# Side-chain swaps in a nanobody against a DUF6504 protein

The site posed a problem of mixed chemistry: its strands carried small nonpolar side chains interspersed with charges of both signs. A binder had to cover the nonpolar surface without cutting those charges off from water or a partner. The target was a DUF6504 domain-containing protein from an unclassified Austwickia, possibly a single domain of it.

Target sequence: MRCMNEPIAVVLDEDVPVAFTWRGRSYVVREVLDHWRERRAWWRTALEAGDLVAEDLEERVWRVAASPGRALATGVYDLGRSRAWRLVRIAD

Starting nanobody (VHH): QVQLVESGGGSAQPGGSLRLSCAVSGSIDSITIMGWFRQAPGKQRELVARIFPQDGETNYADSVKGRFTISRDNGWNTVYLQSNSLKPEDSAVYYCNVFDINIAEGRLYKYWGQGTQVTVSS

Predicted starting complex, target first:
Amino acid sequence: MRCMNEPIAVVLDEDVPVAFTWRGRSYVVREVLDHWRERRAWWRTALEAGDLVAEDLEERVWRVAASPGRALATGVYDLGRSRAWRLVRIAD
Amino acid sequence: QVQLVESGGGSAQPGGSLRLSCAVSGSIDSITIMGWFRQAPGKQRELVARIFPQDGETNYADSVKGRFTISRDNGWNTVYLQSNSLKPEDSAVYYCNVFDINIAEGRLYKYWGQGTQVTVSS
């Protein structure tokens, strides 16, 4: 798993990710593999936002199998949601 | 707007085949996932097959794997379901379905056809 911390745009079907855009490329979710909650590093959130609320301490992570198409292989991506969506990790 | 018209339903004997077609018209915004669902009387609507837009990867319900094949034409104007080795349990109304993912809006739009009846005699 490669650790990331990059913003993404996510399309939802009743709160479940079905597509996302990362670095200008669209990915279609083929399967949701798992979802769980993680604690965020509170010091990073406080430094960036200037304040700290409970929602900033946790994010819901969705592990998805997704593909950008063009015969590229389906990859595994961890999509994290707090106030915004971020790409958290990529499986190698 | 996207409009869907199914055809190709009808009656079959057990072991027979039918080819369902779904004509898709209207504007497709960005990413479309196309599929077939079915609903038998007194049962919930269930997924039969789905085809993904980017490389044509497919998903099938376990009950139809190896018997049904979903495909599409080059222009995304028609999606097909080739239904082989039909069983009485396959009798249902079959619905074409499109998930149209609009990336710019961040929205998913779902479209359904009116349905076509498939009846497999027992």
């Amino acid at each position: 798993m490669r650790c990331m911390n990059e913003p993404i745009a996510v399309v939802l079907d009743e709160d479940v990710p079905v597509a996302f855009t990362w670095r200008g490329r669209s990915y279609v979710v083929r399967e949701v593999l798992d979802h769980w909650r993680e604690r965020r590093a509170w010091w990073r959130t406080a430094l960036e936002a200037g304040d700290l609320v409970a929602e900033d301490l946790e994010e819901r992570v969705w592990r998805v199998a997704a593909s950008p198409g063009r015969a590229l292989a389906t990859g595994v991506y961890d999509l994290g949601r707090s106030r915004a969506w971020r790409l958290v990790r990529i499986a190698d | 707007q996207v409009q869907l018209v199914e055809s190709g339903g009808g009656s079959a004997q057990p072991g027979g085949s039918l080819r369902l077609s779904c004509a898709v018209s209207g504007s497709i915004d960005s990413i479309t996932i196309m599929g077939w669902f079915r609903q038998a009387p007194g049962k919930q609507r269930e997924l039969v097959a789905r085809i993904f837009p980017q490389d044509g990867e497919t998903n099938y319900a376990d009950s139809v794997k190896g018997r049904f094949t979903i495909s599409r034409d080059n222009g995304w104007n028609t999606v097909y379901l080739q239904s082989n080795s039909l069983k009485p349990e396959d009798s249902a109304v079959y619905y074409c379905n499109v998930f149209d993912i609009n990336i710019a809006e961040g929205r998913l739009y779902k479209y359904w056809g009116q349905g076509t009846q498939v009846t497999v005699s027992s």

All structures and outcomes here were computed, and none was measured in a laboratory. Numbering runs sequentially along each chain, without an antibody scheme. Every swap was made in the binder, and each candidate was compared with the incumbent, the best design up to that point.

## E57G

E57G in CDR2 was predicted to improve binding and was carried forward. Glu57 had lain against the target's Arg30 and formed a salt bridge with it, whereas glycine only grazed it. Losing these contacts does not explain a gain. Possibly the binder's Asp55, already paired with Arg30, made a second carboxylate dispensable.

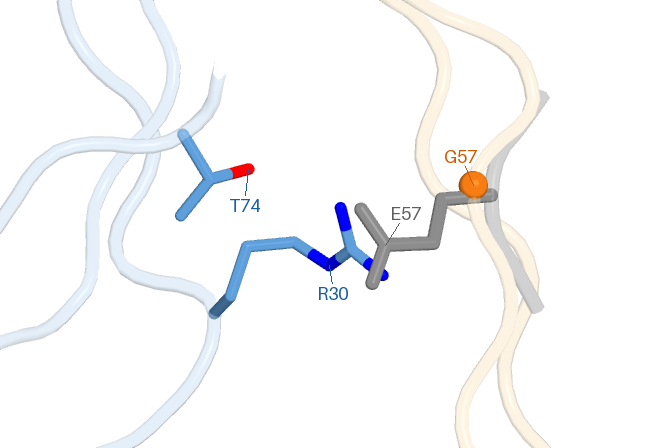
E57G near the target's Arg30 and Thr74, with the old side chain gray, the new one orange and target residues blue. Dashes in these pictures mark polar contacts in a single prediction; some don't hold up in repeat predictions, and the text doesn't count them.

## I103E

Predicted binding was much weaker with I103E in CDR3. Ile103 had rested against the target's Ser26, and the variant could not be placed reliably. A carboxylate may have been costly to strip of water beside this largely uncharged patch.

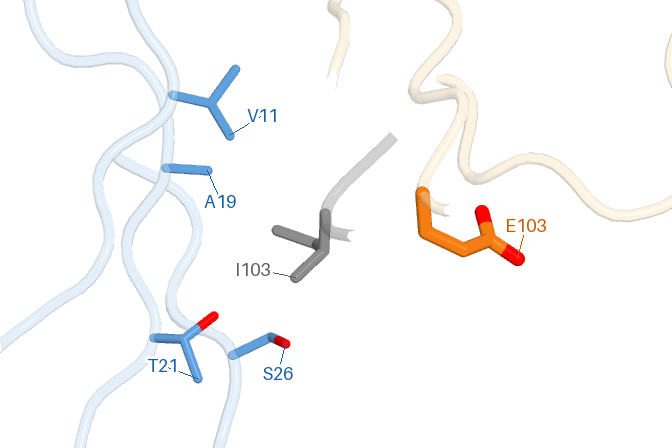
I103E laid onto the incumbent's pose, with the target's Val11, Ala19, Thr21 and Ser26.

## L108I

L108I in CDR3 was disfavored by the calculation. Both isomers lay against the target's Asp13, so the contacts left the loss unexplained. Branching closer to the backbone may have suited the loop less well.

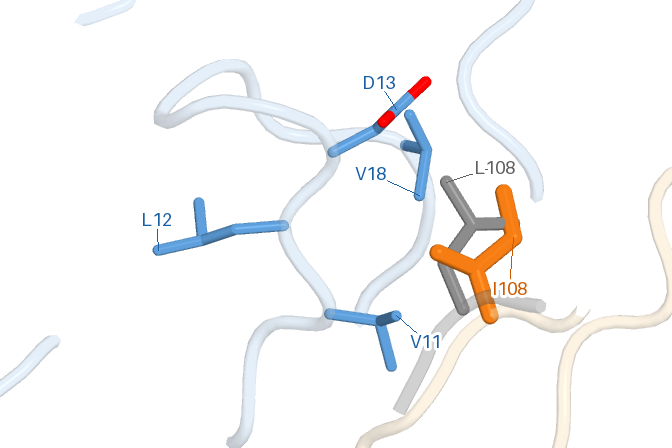
L108I with the target's Val11, Leu12, Asp13 and Val18.

## Q54A

Q54A in CDR2 left predicted affinity about the same, and the incumbent stayed. Gln54 had contacted the target's Gly69 and made a backbone-to-backbone hydrogen bond with Arg70, while alanine merely brushed Arg70. The glutamine side chain apparently contributed little.

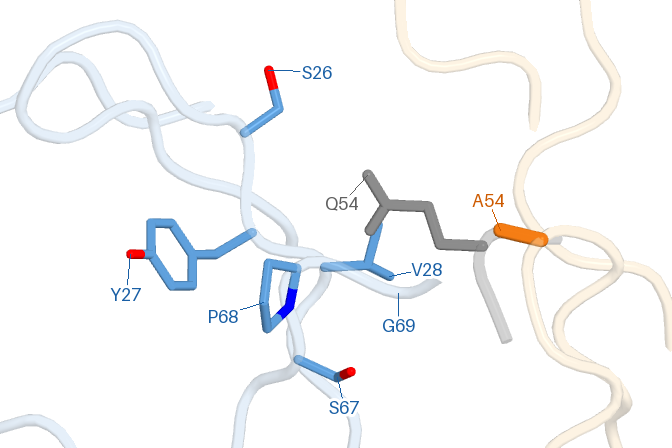
Q54A with the target's Val28, Ser67, Pro68 and Gly69.

## T58E

The calculation was indifferent to T58E in CDR2, which was not kept. Thr58 had only skimmed the target's Arg30, and glutamate made no consistent contact, so the added charge seemingly found no partner.

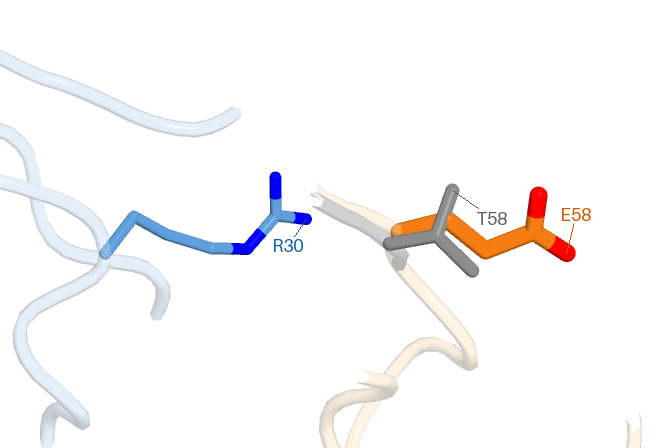
T58E with the target's Arg30.

## F52L

F52L in CDR2 was predicted to impair binding severely. Phe52 had covered the target's Val28 and Arg30, and with leucine no dependable arrangement emerged. An aromatic ring offers a broad face to both valine and arginine, which a smaller aliphatic group probably could not replace.

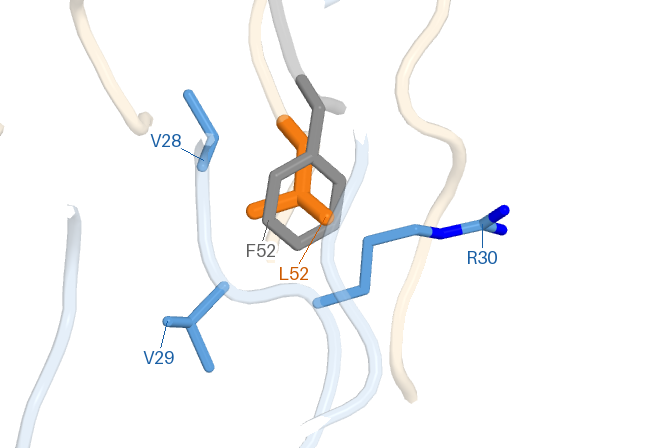
F52L with the target's Val28, Val29 and Arg30.

## I103L

With I103L, predicted binding was essentially unchanged, and isoleucine was retained. Firm contact with the target's Ser26 gave way to light touches on Val11, Ala19, Thr21 and Ser26. Together with the glutamate result, this suggested that nonpolar character mattered more here than exact shape.

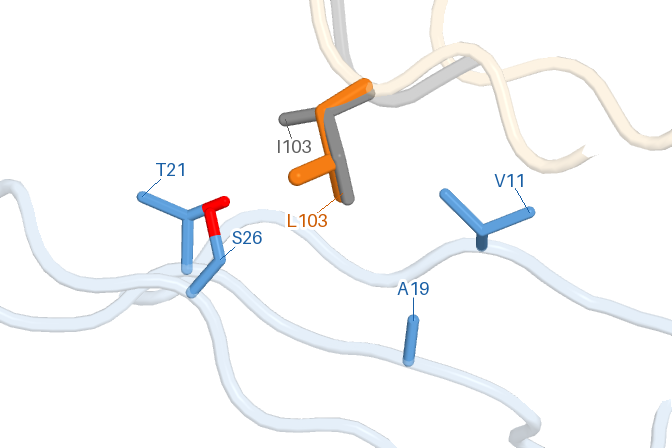
I103L with the target's Val11, Ala19, Thr21 and Ser26.

## F52K

The F52K candidate was expected to be a far weaker binder. The ring that had spanned the target's Val28 and Arg30 was gone, and the pose became uncertain. Lysine could have repelled Arg30, but neutral leucine had also fared badly, so loss of the ring was the simpler shared explanation.

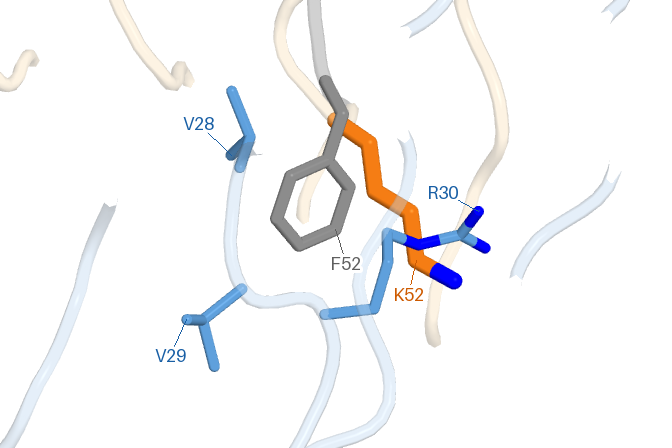
F52K laid onto the incumbent's pose, with the target's Val28, Val29 and Arg30.

## N59D and R107I

Combining N59D in CDR2 with R107I in CDR3 made no appreciable difference to predicted affinity, and neither was kept. Asp59 turned a marginal contact with the target's Arg30 into a salt bridge, while position 107 grazed Val11 before and after. The new ion pair brought no net gain, although the two swaps could have offset each other.

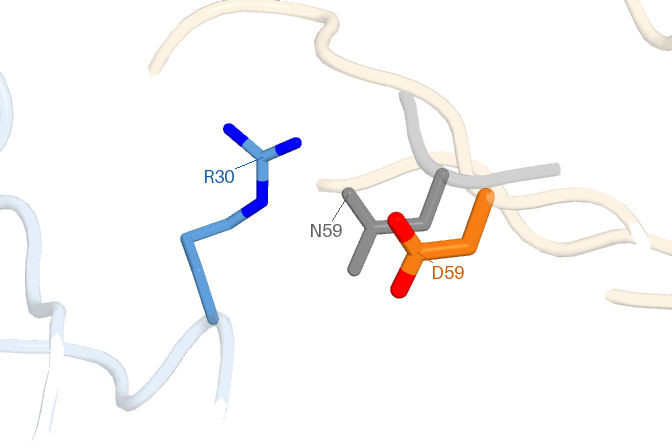
N59D with the target's Arg30.

## I33M and R107D

I33M in CDR1 together with R107D was strongly disfavored by the calculation. Ile33 had sat against the target's Val28, and Arg107 had lightly touched Val11. The variant had no trustworthy pose. Flexible methionine may have fitted Val28 poorly, or aspartate may have been unwelcome near the target's Asp13, but neither swap was tested alone.

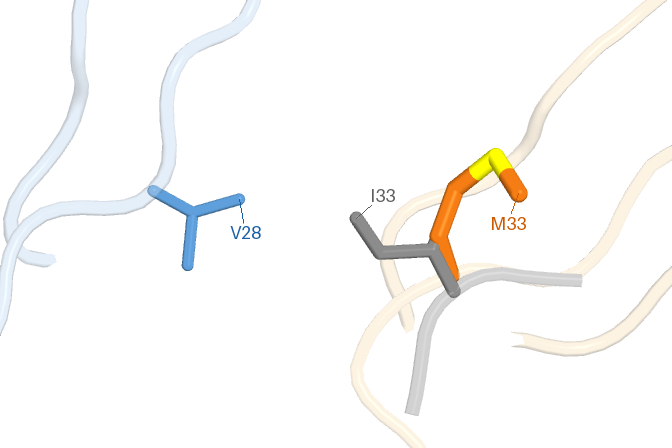
I33M laid onto the incumbent's pose, with the target's Val28.

## T58M

T58M was neutral in the calculation and was set aside. Like threonine, methionine only brushed the target's Arg30. With glutamate also tolerated, position 58 appeared peripheral.

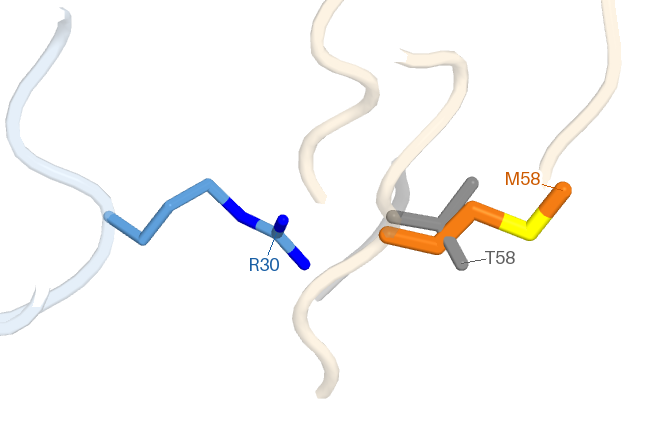
T58M with the target's Arg30.

## F99P

Predicted affinity was far lower with F99P in CDR3. Phe99 had made only glancing contact with the target's Asp13, yet the variant could not be positioned with confidence. Proline lacks an amide hydrogen and restricts the backbone, so it may have distorted the base of the loop.

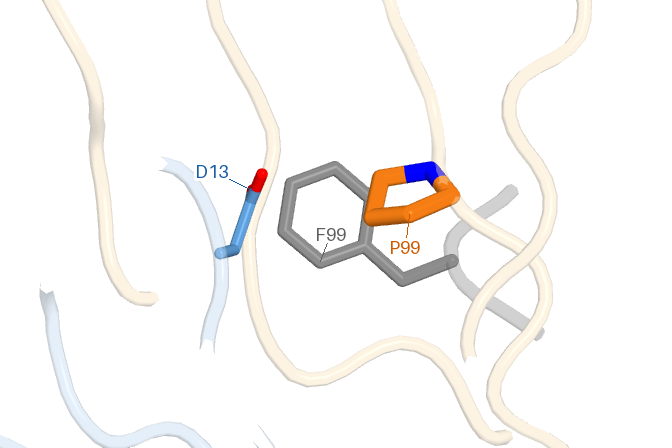
F99P with the target's Asp13.

## G57W and K110Y

Pairing G57W in CDR2 with K110Y in CDR3 was predicted to impair binding greatly, and no reliable complex resulted. Tryptophan added bulk where glycine had just reached the target's Arg30, and tyrosine removed the charge that had formed a salt bridge with Asp13. Either swap, or both, could have been responsible.

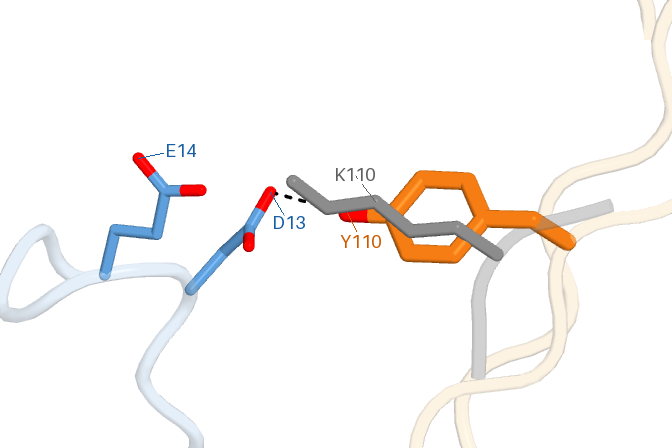
K110Y with the target's Asp13 and Glu14.

## Q54I

The Q54I candidate was expected to be a stronger binder and became the incumbent. Isoleucine preserved the contact with the target's Gly69 and the backbone hydrogen bond with Arg70, and it also reached Val28 and Pro68. A branched hydrocarbon plausibly covered nonpolar surface that polar glutamine and short alanine had left unused.

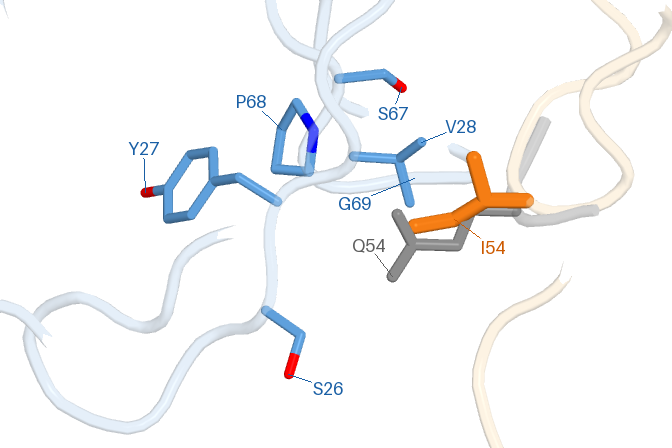
Q54I with the target's Val28, Ser67, Pro68 and Gly69.

## I31L

Predicted binding was stronger with I31L in CDR1, and the swap was adopted. Ile31 had pressed against the target's Val28, whereas leucine only skimmed Ser26 and Val28. These lighter contacts did not account for the gain, though leucine may have fitted better alongside the binder's new Ile54.

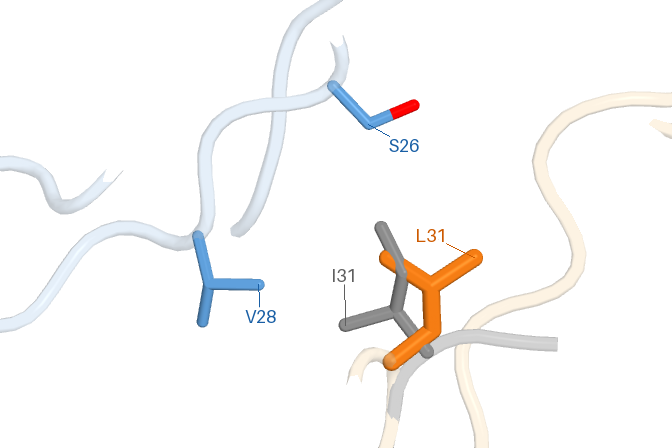
I31L with the target's Ser26 and Val28.

## M34L and N102R

M34L in CDR1 with N102R in CDR3 was favored by the calculation, and both were carried forward. Position 34 made no lasting target contact with either side chain, and position 102 grazed the target's Val11 with both. The contacts offered no explanation, and neither swap could be credited separately.

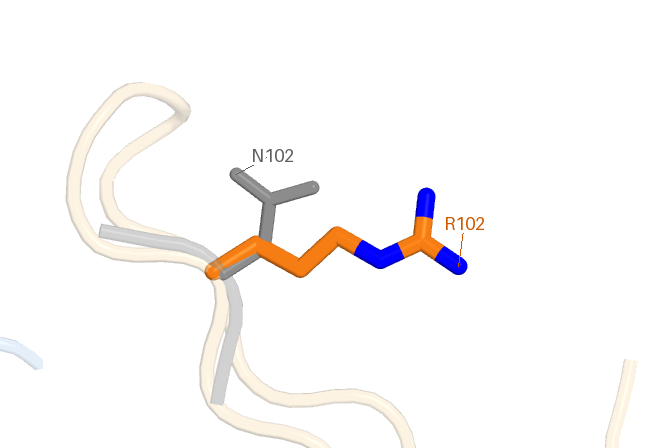
N102R, with no target residue close enough to be drawn.

## The resulting design

The best design overall carried I31L, M34L, Q54I, E57G and N102R. Its predicted affinity was far higher than that of the starting nanobody, and its interface was modelled with confidence.

Final sequence: QVQLVESGGGSAQPGGSLRLSCAVSGSIDSLTILGWFRQAPGKQRELVARIFPIDGGTNYADSVKGRFTISRDNGWNTVYLQSNSLKPEDSAVYYCNVFDIRIAEGRLYKYWGQGTQVTVSS

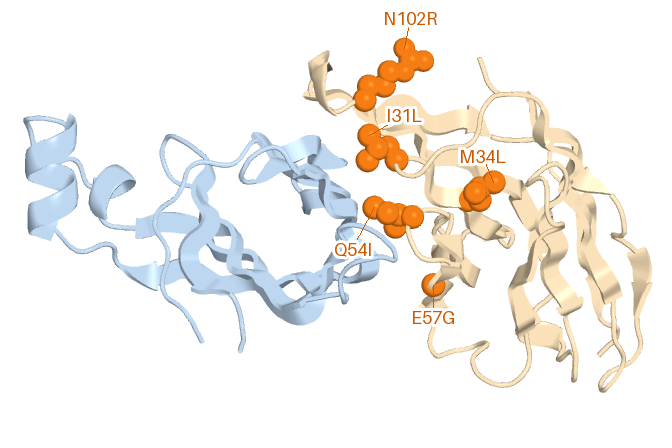
The whole final complex, with the target pale blue, the binder pale orange and side chains that differ from the start as orange spheres.

## What the predictions favored at this site

Around the target's Val28, the predictions favored nonpolar cover from the binder's Ile33, Phe52 and Ile54. Position 52 appeared to need its aromatic ring, which also met Arg30. Position 54 did best with a branched aliphatic group, which extended along the target's Ser67, Pro68 and Gly69. Leucine was preferred to isoleucine at nearby position 31.

The binder's Asp55 formed a salt bridge with the target's Arg30 and hydrogen bonds with Ser67, Thr74 and, through a backbone contact, Arg70, while Asn59 bonded to the backbone of Arg30. Asp55 was never varied, but further acidic residues at positions 57 to 59 showed no predicted advantage, and glycine was preferred to glutamate at 57. The binder's framework Arg72 remained near the target's Arg70, a possible repulsion that went untested.

In CDR3, Ile101, also never varied, covered the target's Val11, Val18 and Ala19. Phe99 and Leu108 lay against the target's Asp13, and Lys110 supplied its countercharge. Position 103 accepted either isoleucine or leucine.

The predictions argued against leucine or lysine at 52, proline at 99, glutamate at 103 and isoleucine at 108. They also disfavored I33M with R107D and G57W with K110Y, though only as pairs.